The target was the plasmid stabilization system protein from Bacteroidia.

Target sequence: MEDYKISWTSRAVKDLRKIYNFYTEQIGEDKAFEIIQSLVNQVDILSDSKFVEIGAVDEQFSHLKRTYKKLIEHNIKITYRTSDNSNTVYINRVFDTRQNPNKNK

Starting minibinder sequence: MKSSKEVLKLFFADLAEEMAESFGVSEEQYLQSVKFAFEFAEEYGLSSEDALLVMKQIRETGSGDKESIEKFIEELKAQ

Structure prediction before any mutation:
Amino acid sequence: MEDYKISWTSRAVKDLRKIYNFYTEQIGEDKAFEIIQSLVNQVDILSDSKFVEIGAVDEQFSHLKRTYKKLIEHNIKITYRTSDNSNTVYINRVFDTRQNPNKNK
Amino acid sequence: MKSSKEVLKLFFADLAEEMAESFGVSEEQYLQSVKFAFEFAEEYGLSSEDALLVMKQIRETGSGDKESIEKFIEELKAQ
Repeated sequence: MEDYKISWTSRAVKDLRKIYNFYTEQIGEDKAFEIIQSLVNQVDILSDSKFVEIGAVDEQFSHLKRTYKKLIEHNIKITYRTSDNSNTVYINRVFDTRQNPNKNK
Repeated sequence: MKSSKEVLKLFFADLAEEMAESFGVSEEQYLQSVKFAFEFAEEYGLSSEDALLVMKQIRETGSGDKESIEKFIEELKAQ
């Protein structure tokens, strides 16, 4: 089994903050904290090559040259790609699919 | 390029103004709790998930005492 490094793009980090702020206002900080914890845990699982290959292709990014994959956890989509040259999984976007699907771009 | 632990440390540090106000502590006190949590996580080889639980424990107890945090970590690993 090969291990991948996990690398968050600046855009994905900003996405994460938006999710935290939204859920803090809607259902309280304790629940928002749990959501962040769950999302990061899901991302860290992608370092295992078995799990990185299970993700579905993200068709919303199919217009781009690179192929992006997605994981969905309780209405939050994590979009990522792998690079075998750098042995890295790049976390591209983190979206709440119920909040505003048009912001997935 | 940022690892998940590095992202979490920076993420919660960037929220210091909001978090410190919410918990009624100074920004310095809050930032110290973030620092302690991630230093312990590195020392004990904790996952990102467990690092966040340590940070929450320090915040809720108001204690960054090393012995208490070590006991908490041992209880986490026993689960």

All structures and effects on binding reported here were computed, not measured in experiments.

In trial 1, the predicted effect of the binder swap L52R on binding was detrimental. L52, on helix 3, had rested against target F33 and Q37, and with arginine the binder could not be placed reliably. A charge was probably unwelcome beside the aromatic ring. The starting design remained the reference, the best design so far.

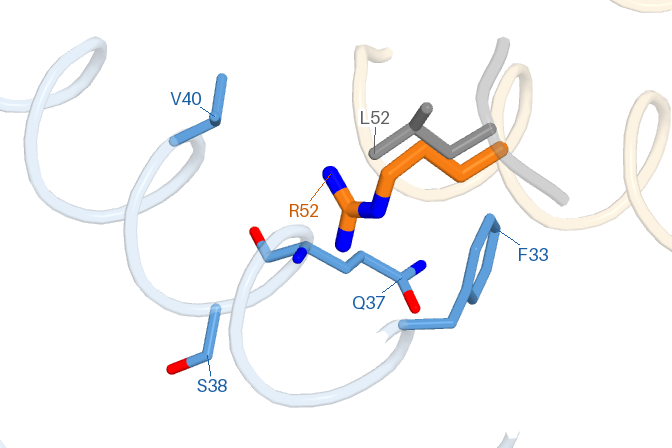
L52R overlaid on the earlier pose, with the old side chain in gray, the new one in orange, and target F33, Q37, S38 and V40 in blue. In every panel, a dashed line is a polar contact in that particular model; only those that persist from model to model count as bonds in the text.

Trial 2 predicted that, should L53K be made, recognition of the target would continue essentially unaltered. On helix 3, leucine had leaned on target Q37, which lysine only grazed, and binder R59 lost its salt bridge to target D30. Neither contact appeared decisive, and the swap was not kept.

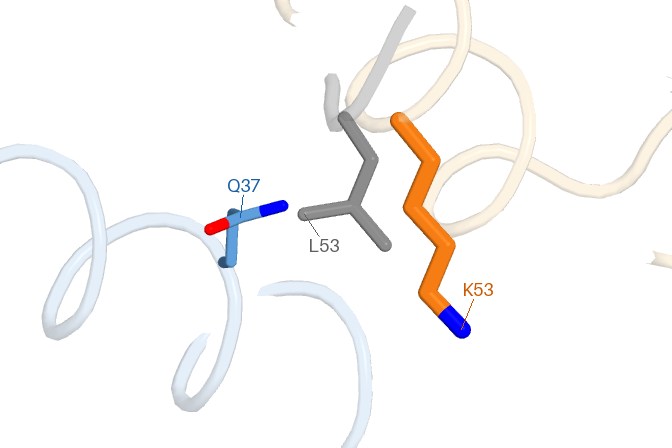
L53K beside target Q37.

Incorporating E18Q in trial 3 boosted predicted affinity. This helix 1 position exchanged a salt bridge with target R17 for a hydrogen bond to target E29, while binder M1 gained contact with target T9. Removing a negative charge near E29 may have outweighed the lost ion pair. The variant became the reference.

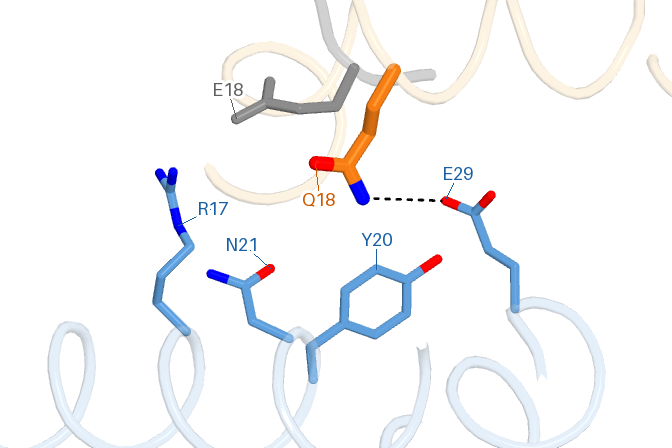
E18Q with target R17, Y20, N21 and E29.

Per the model, binding after S4W in trial 4 moved sharply downward relative to the reference. S4, early in helix 1, had hydrogen-bonded to target W8 and D44, whereas the variant had no dependable pose. The large, rigid indole probably did not fit there, and the swap was dropped.

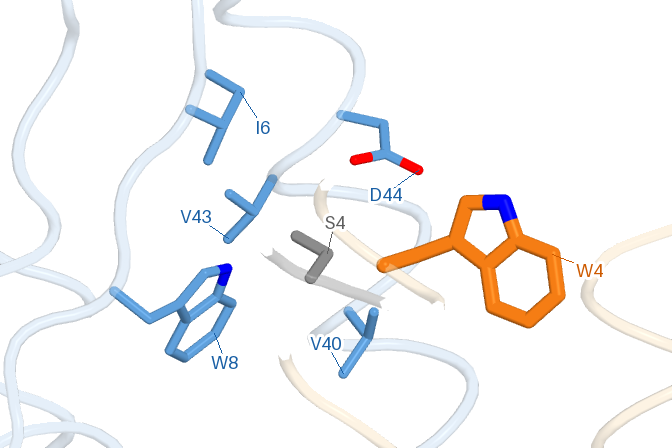
S4W with target I6, W8, V40, V43 and D44.

When F40L and L52M were made together in trial 5, modelled binding went up. Binder position 40, on helix 2, had no stable contact with the target before or after. M52 retained leucine's contacts with target F33 and Q37 and also reached I36, plausibly because methionine is flexible yet still nonpolar. Binder Q18 gained a hydrogen bond to target N21 and binder M19 met target Y20, although binder M55 left target F33. Neither swap was tested alone, and both passed into the reference.

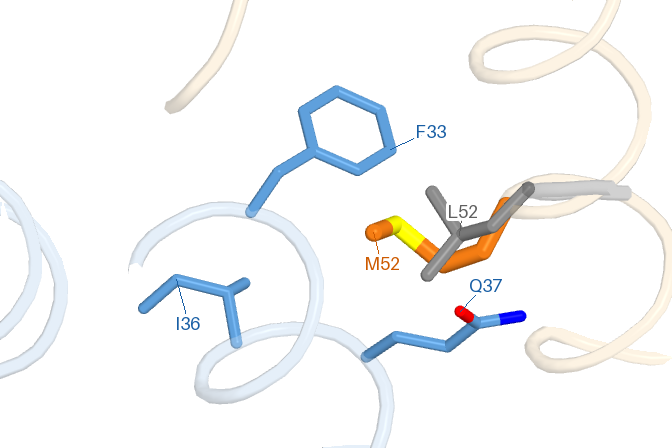
L52M with target F33, I36 and Q37.

In trial 6, S4Q made the design bind the target far better in the prediction. Serine's hydrogen bonds to target W8 and D44 gave way to glutamine lying against V40 and D44. Binder S3 now hydrogen-bonded to D44, and binder V7 and F11 gained target V40 and F33, respectively. Lost were binder K2's backbone hydrogen bond to target W8 and the respective contacts of binder V7 and L8 with target V13 and V40. Unlike tryptophan, a slender polar side chain may have let helix 1 settle more favorably. This design became the reference.

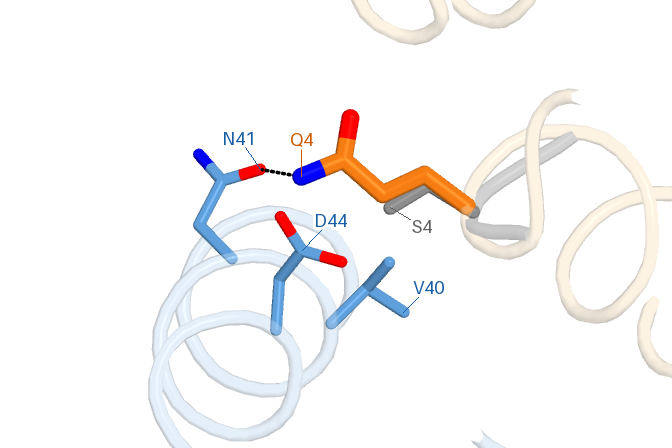
S4Q with target V40, N41 and D44, the old binder overlaid on the new pose.

The computed effect of K56M in trial 7 was neutral. Methionine kept this helix 3 position against target F33 and added contact with D30, while binder M52 picked up target I36 and Q37, which it no longer touched in the reference. The extra contacts brought no evident benefit, and K56 was retained.

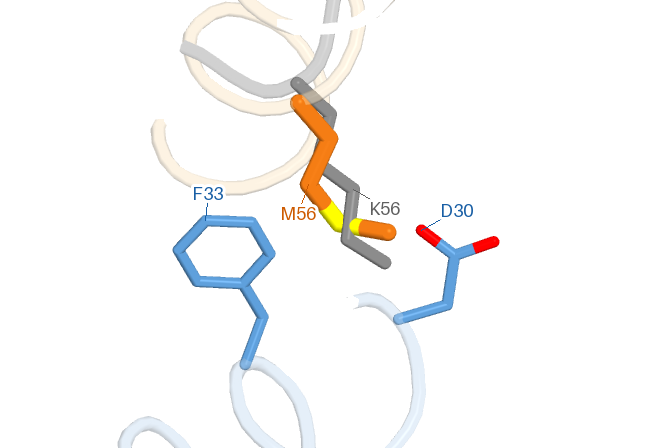
K56M with target D30 and F33.

Trial 8 indicated that, should E60K be made, predicted recognition would remain about the same. E60, on helix 3, had sat near the like charge of target D30. Lysine removed that pairing but found no lasting partner, and binder S3 lost its hydrogen bond to target D44. Any relief of repulsion was apparently small or offset, and the reference stood.

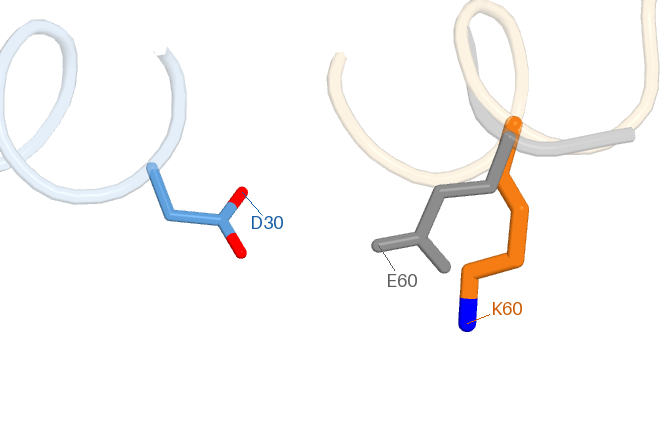
E60K with target D30.

Incorporating F12L in trial 9 greatly reduced predicted affinity. Both side chains reached from helix 1 to target F33, but binder K56 lost its contact with that residue. These modest changes did not fully explain the drop, although leucine may have been a poor substitute for ring-against-ring packing. F12 was retained.

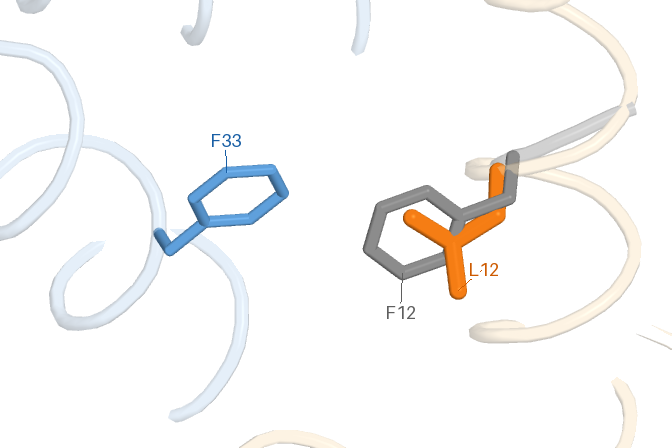
F12L beside target F33.

Per the model, binding after L10M and F36D in trial 10 moved neither up nor down appreciably. Methionine, like leucine, lay against target V13 from helix 1, and binder position 36, on helix 2, made no persistent target contact in either form. The outcome was consistent with these unchanged contacts, and neither swap was carried forward.

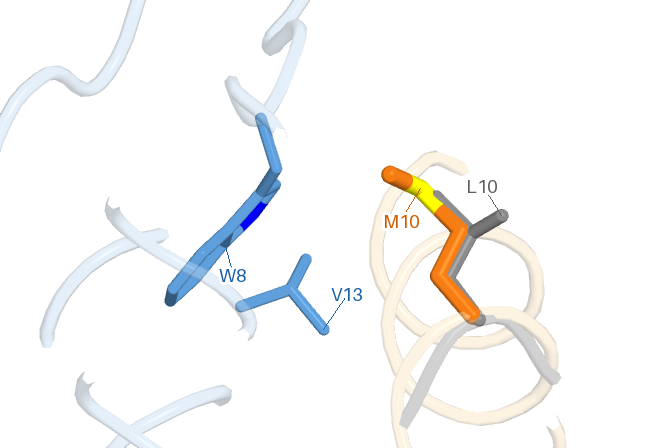
L10M with target W8 and V13.

When E49V was made in trial 11, predicted binding went down steeply. E49, on helix 3, had rested on target Q37 and hydrogen-bonded to N41. Valine, whose side chain cannot form such a bond, instead touched N41 and D44, and the binder shifted. Binder K2 regained its backbone bond to target W8, and binder Q4 left target D44 for V43 and the backbone of V40. Binder S3 and V7 lost target D44 and V40, respectively. Glutamate's polar reach seemed to help hold the pose, and it was retained.

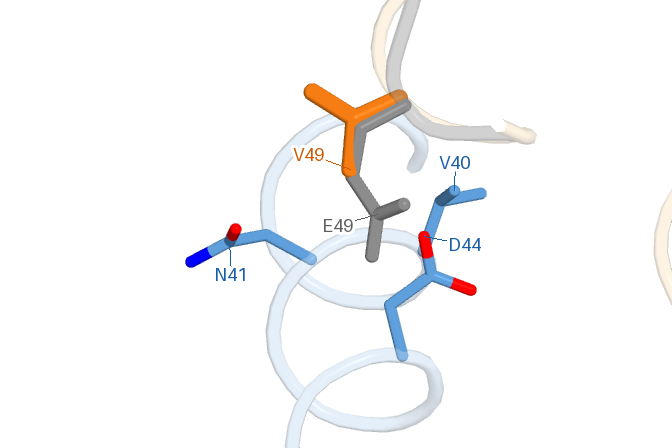
E49V with target V40, N41 and D44, the old binder overlaid on the new pose.

In trial 12, S48L made the design bind far worse in the model. On helix 3, serine's hydrogen bond to target Q37 was replaced by leucine contacts with V40 and N41. Binder M52 gained target Q37, but binder E49 and S3 lost their hydrogen bonds to target N41 and D44, respectively. Nonpolar bulk probably disrupted this polar patch, and the swap was discarded.

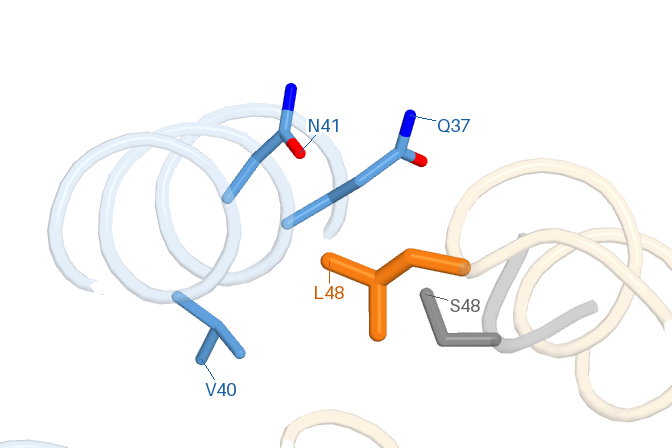
S48L with target Q37, V40 and N41.

The predicted effect of D14Y with R59K in trial 13 was strongly detrimental. D14, on helix 1, had touched target V13 and formed a salt bridge with R17, while R59, on helix 3, had paired with target E29. The variant yielded no trustworthy pose. Disturbing these ion pairs was a plausible cause, but the two contributions could not be separated, and neither swap was kept.

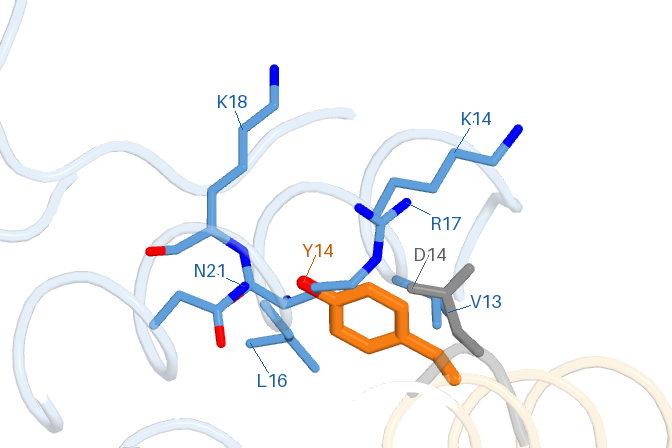
D14Y overlaid on the earlier pose, with nearby target residues including V13, K14, R17 and K18.

Trial 14 predicted that, should D14N be made, recognition would deteriorate severely. Asparagine, similar in size to aspartate but uncharged, lost the salt bridge and the contact with target V13, and only brushed target R17. Binder S3 and Q4 also lost their hold on target D44. This suggested that the negative charge itself mattered, and D14 stayed.

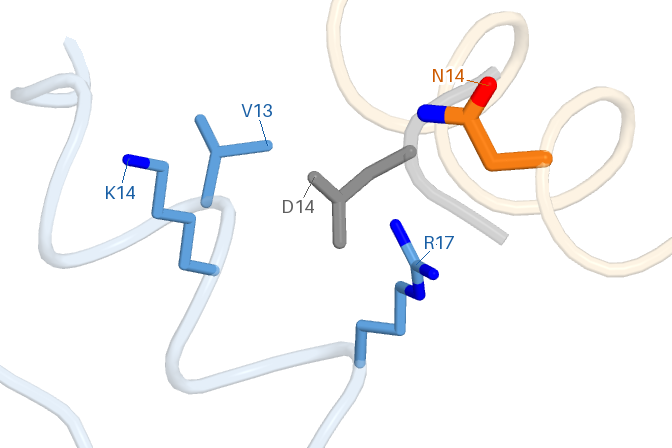
D14N with target V13, K14 and R17.

Incorporating E49N in trial 15 reduced expected affinity. Asparagine stayed against target Q37 and hydrogen-bonded to it, but no longer bonded to N41. Binder M52 gained target Q37, and binder S3 lost its bond to target D44. A shorter polar residue apparently replaced glutamate better than valine had, though still incompletely. The reference was unchanged.

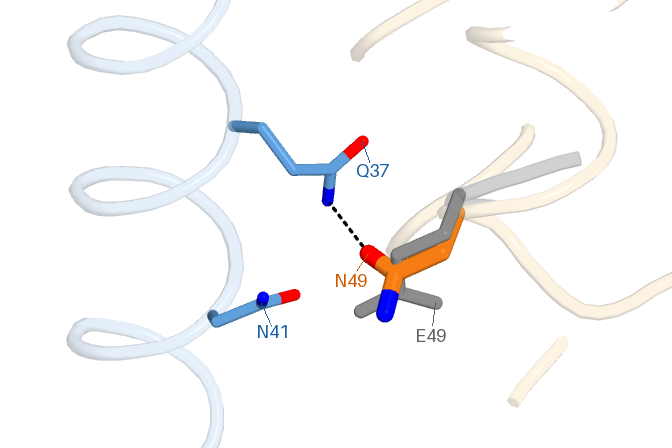
E49N with target Q37 and N41.

Per the model, binding after F11R and E49Y in trial 16 moved far below the reference. F11, on helix 1, had nestled among target L16, Y20, F33 and I36, and binder E49 had engaged target Q37 and N41. The variant could not be positioned with confidence. A charge in that hydrophobic cluster, the loss of glutamate, or both could have been responsible, and both swaps were rejected.

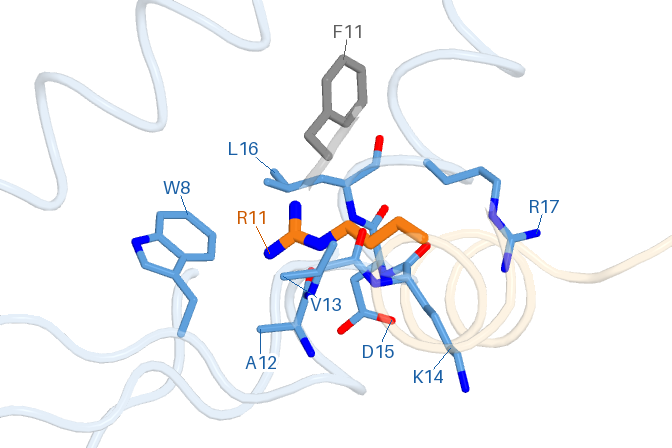
F11R overlaid on the earlier pose, with nearby target residues including W8, V13, L16 and R17.

The best design overall came from trial 6 and carried S4Q, E18Q, F40L and L52M. Its interface was modelled with confidence, and its predicted binding was far better than that of the starting design.

Final sequence: MKSQKEVLKLFFADLAEQMAESFGVSEEQYLQSVKFAFELAEEYGLSSEDAMLVMKQIRETGSGDKESIEKFIEELKAQ

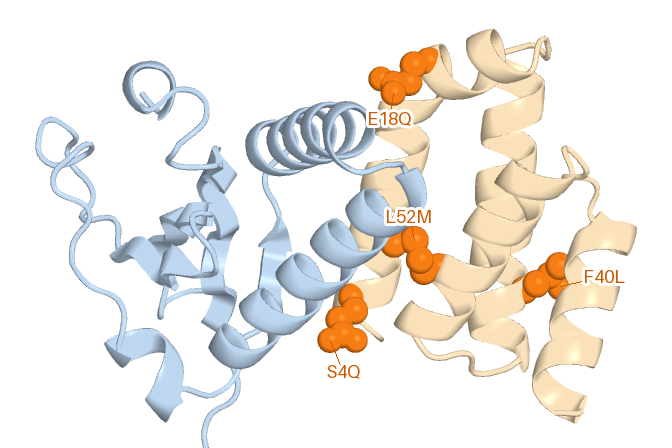
The final complex, with the target in pale blue, the binder in pale orange, and side chains that differ from the start as orange spheres.

Taken together, the predictions favored a nonpolar center flanked by specific polar contacts, supplied by binder helices 1 and 3. At the center, binder F11, F12 and M52 gathered around target F33, with an aromatic ring preferred at position 12, while binder L15 and M19 covered target Y20. Around it, they favored a negative charge at binder position 14 for target R17, a small hydrogen-bonding residue at 48 for target Q37, and glutamate at 49 for target N41. Glutamine was preferred at binder position 4, against target V40 and D44, and at 18, near target N21.

The predictions argued against tryptophan at binder position 4, arginine at 52, leucine at 12, loss of the charge at 14, and nonpolar residues at 48 or 49. The swaps tried at binder positions 10, 36, 53, 56 and 60 were tolerated but offered no predicted gain.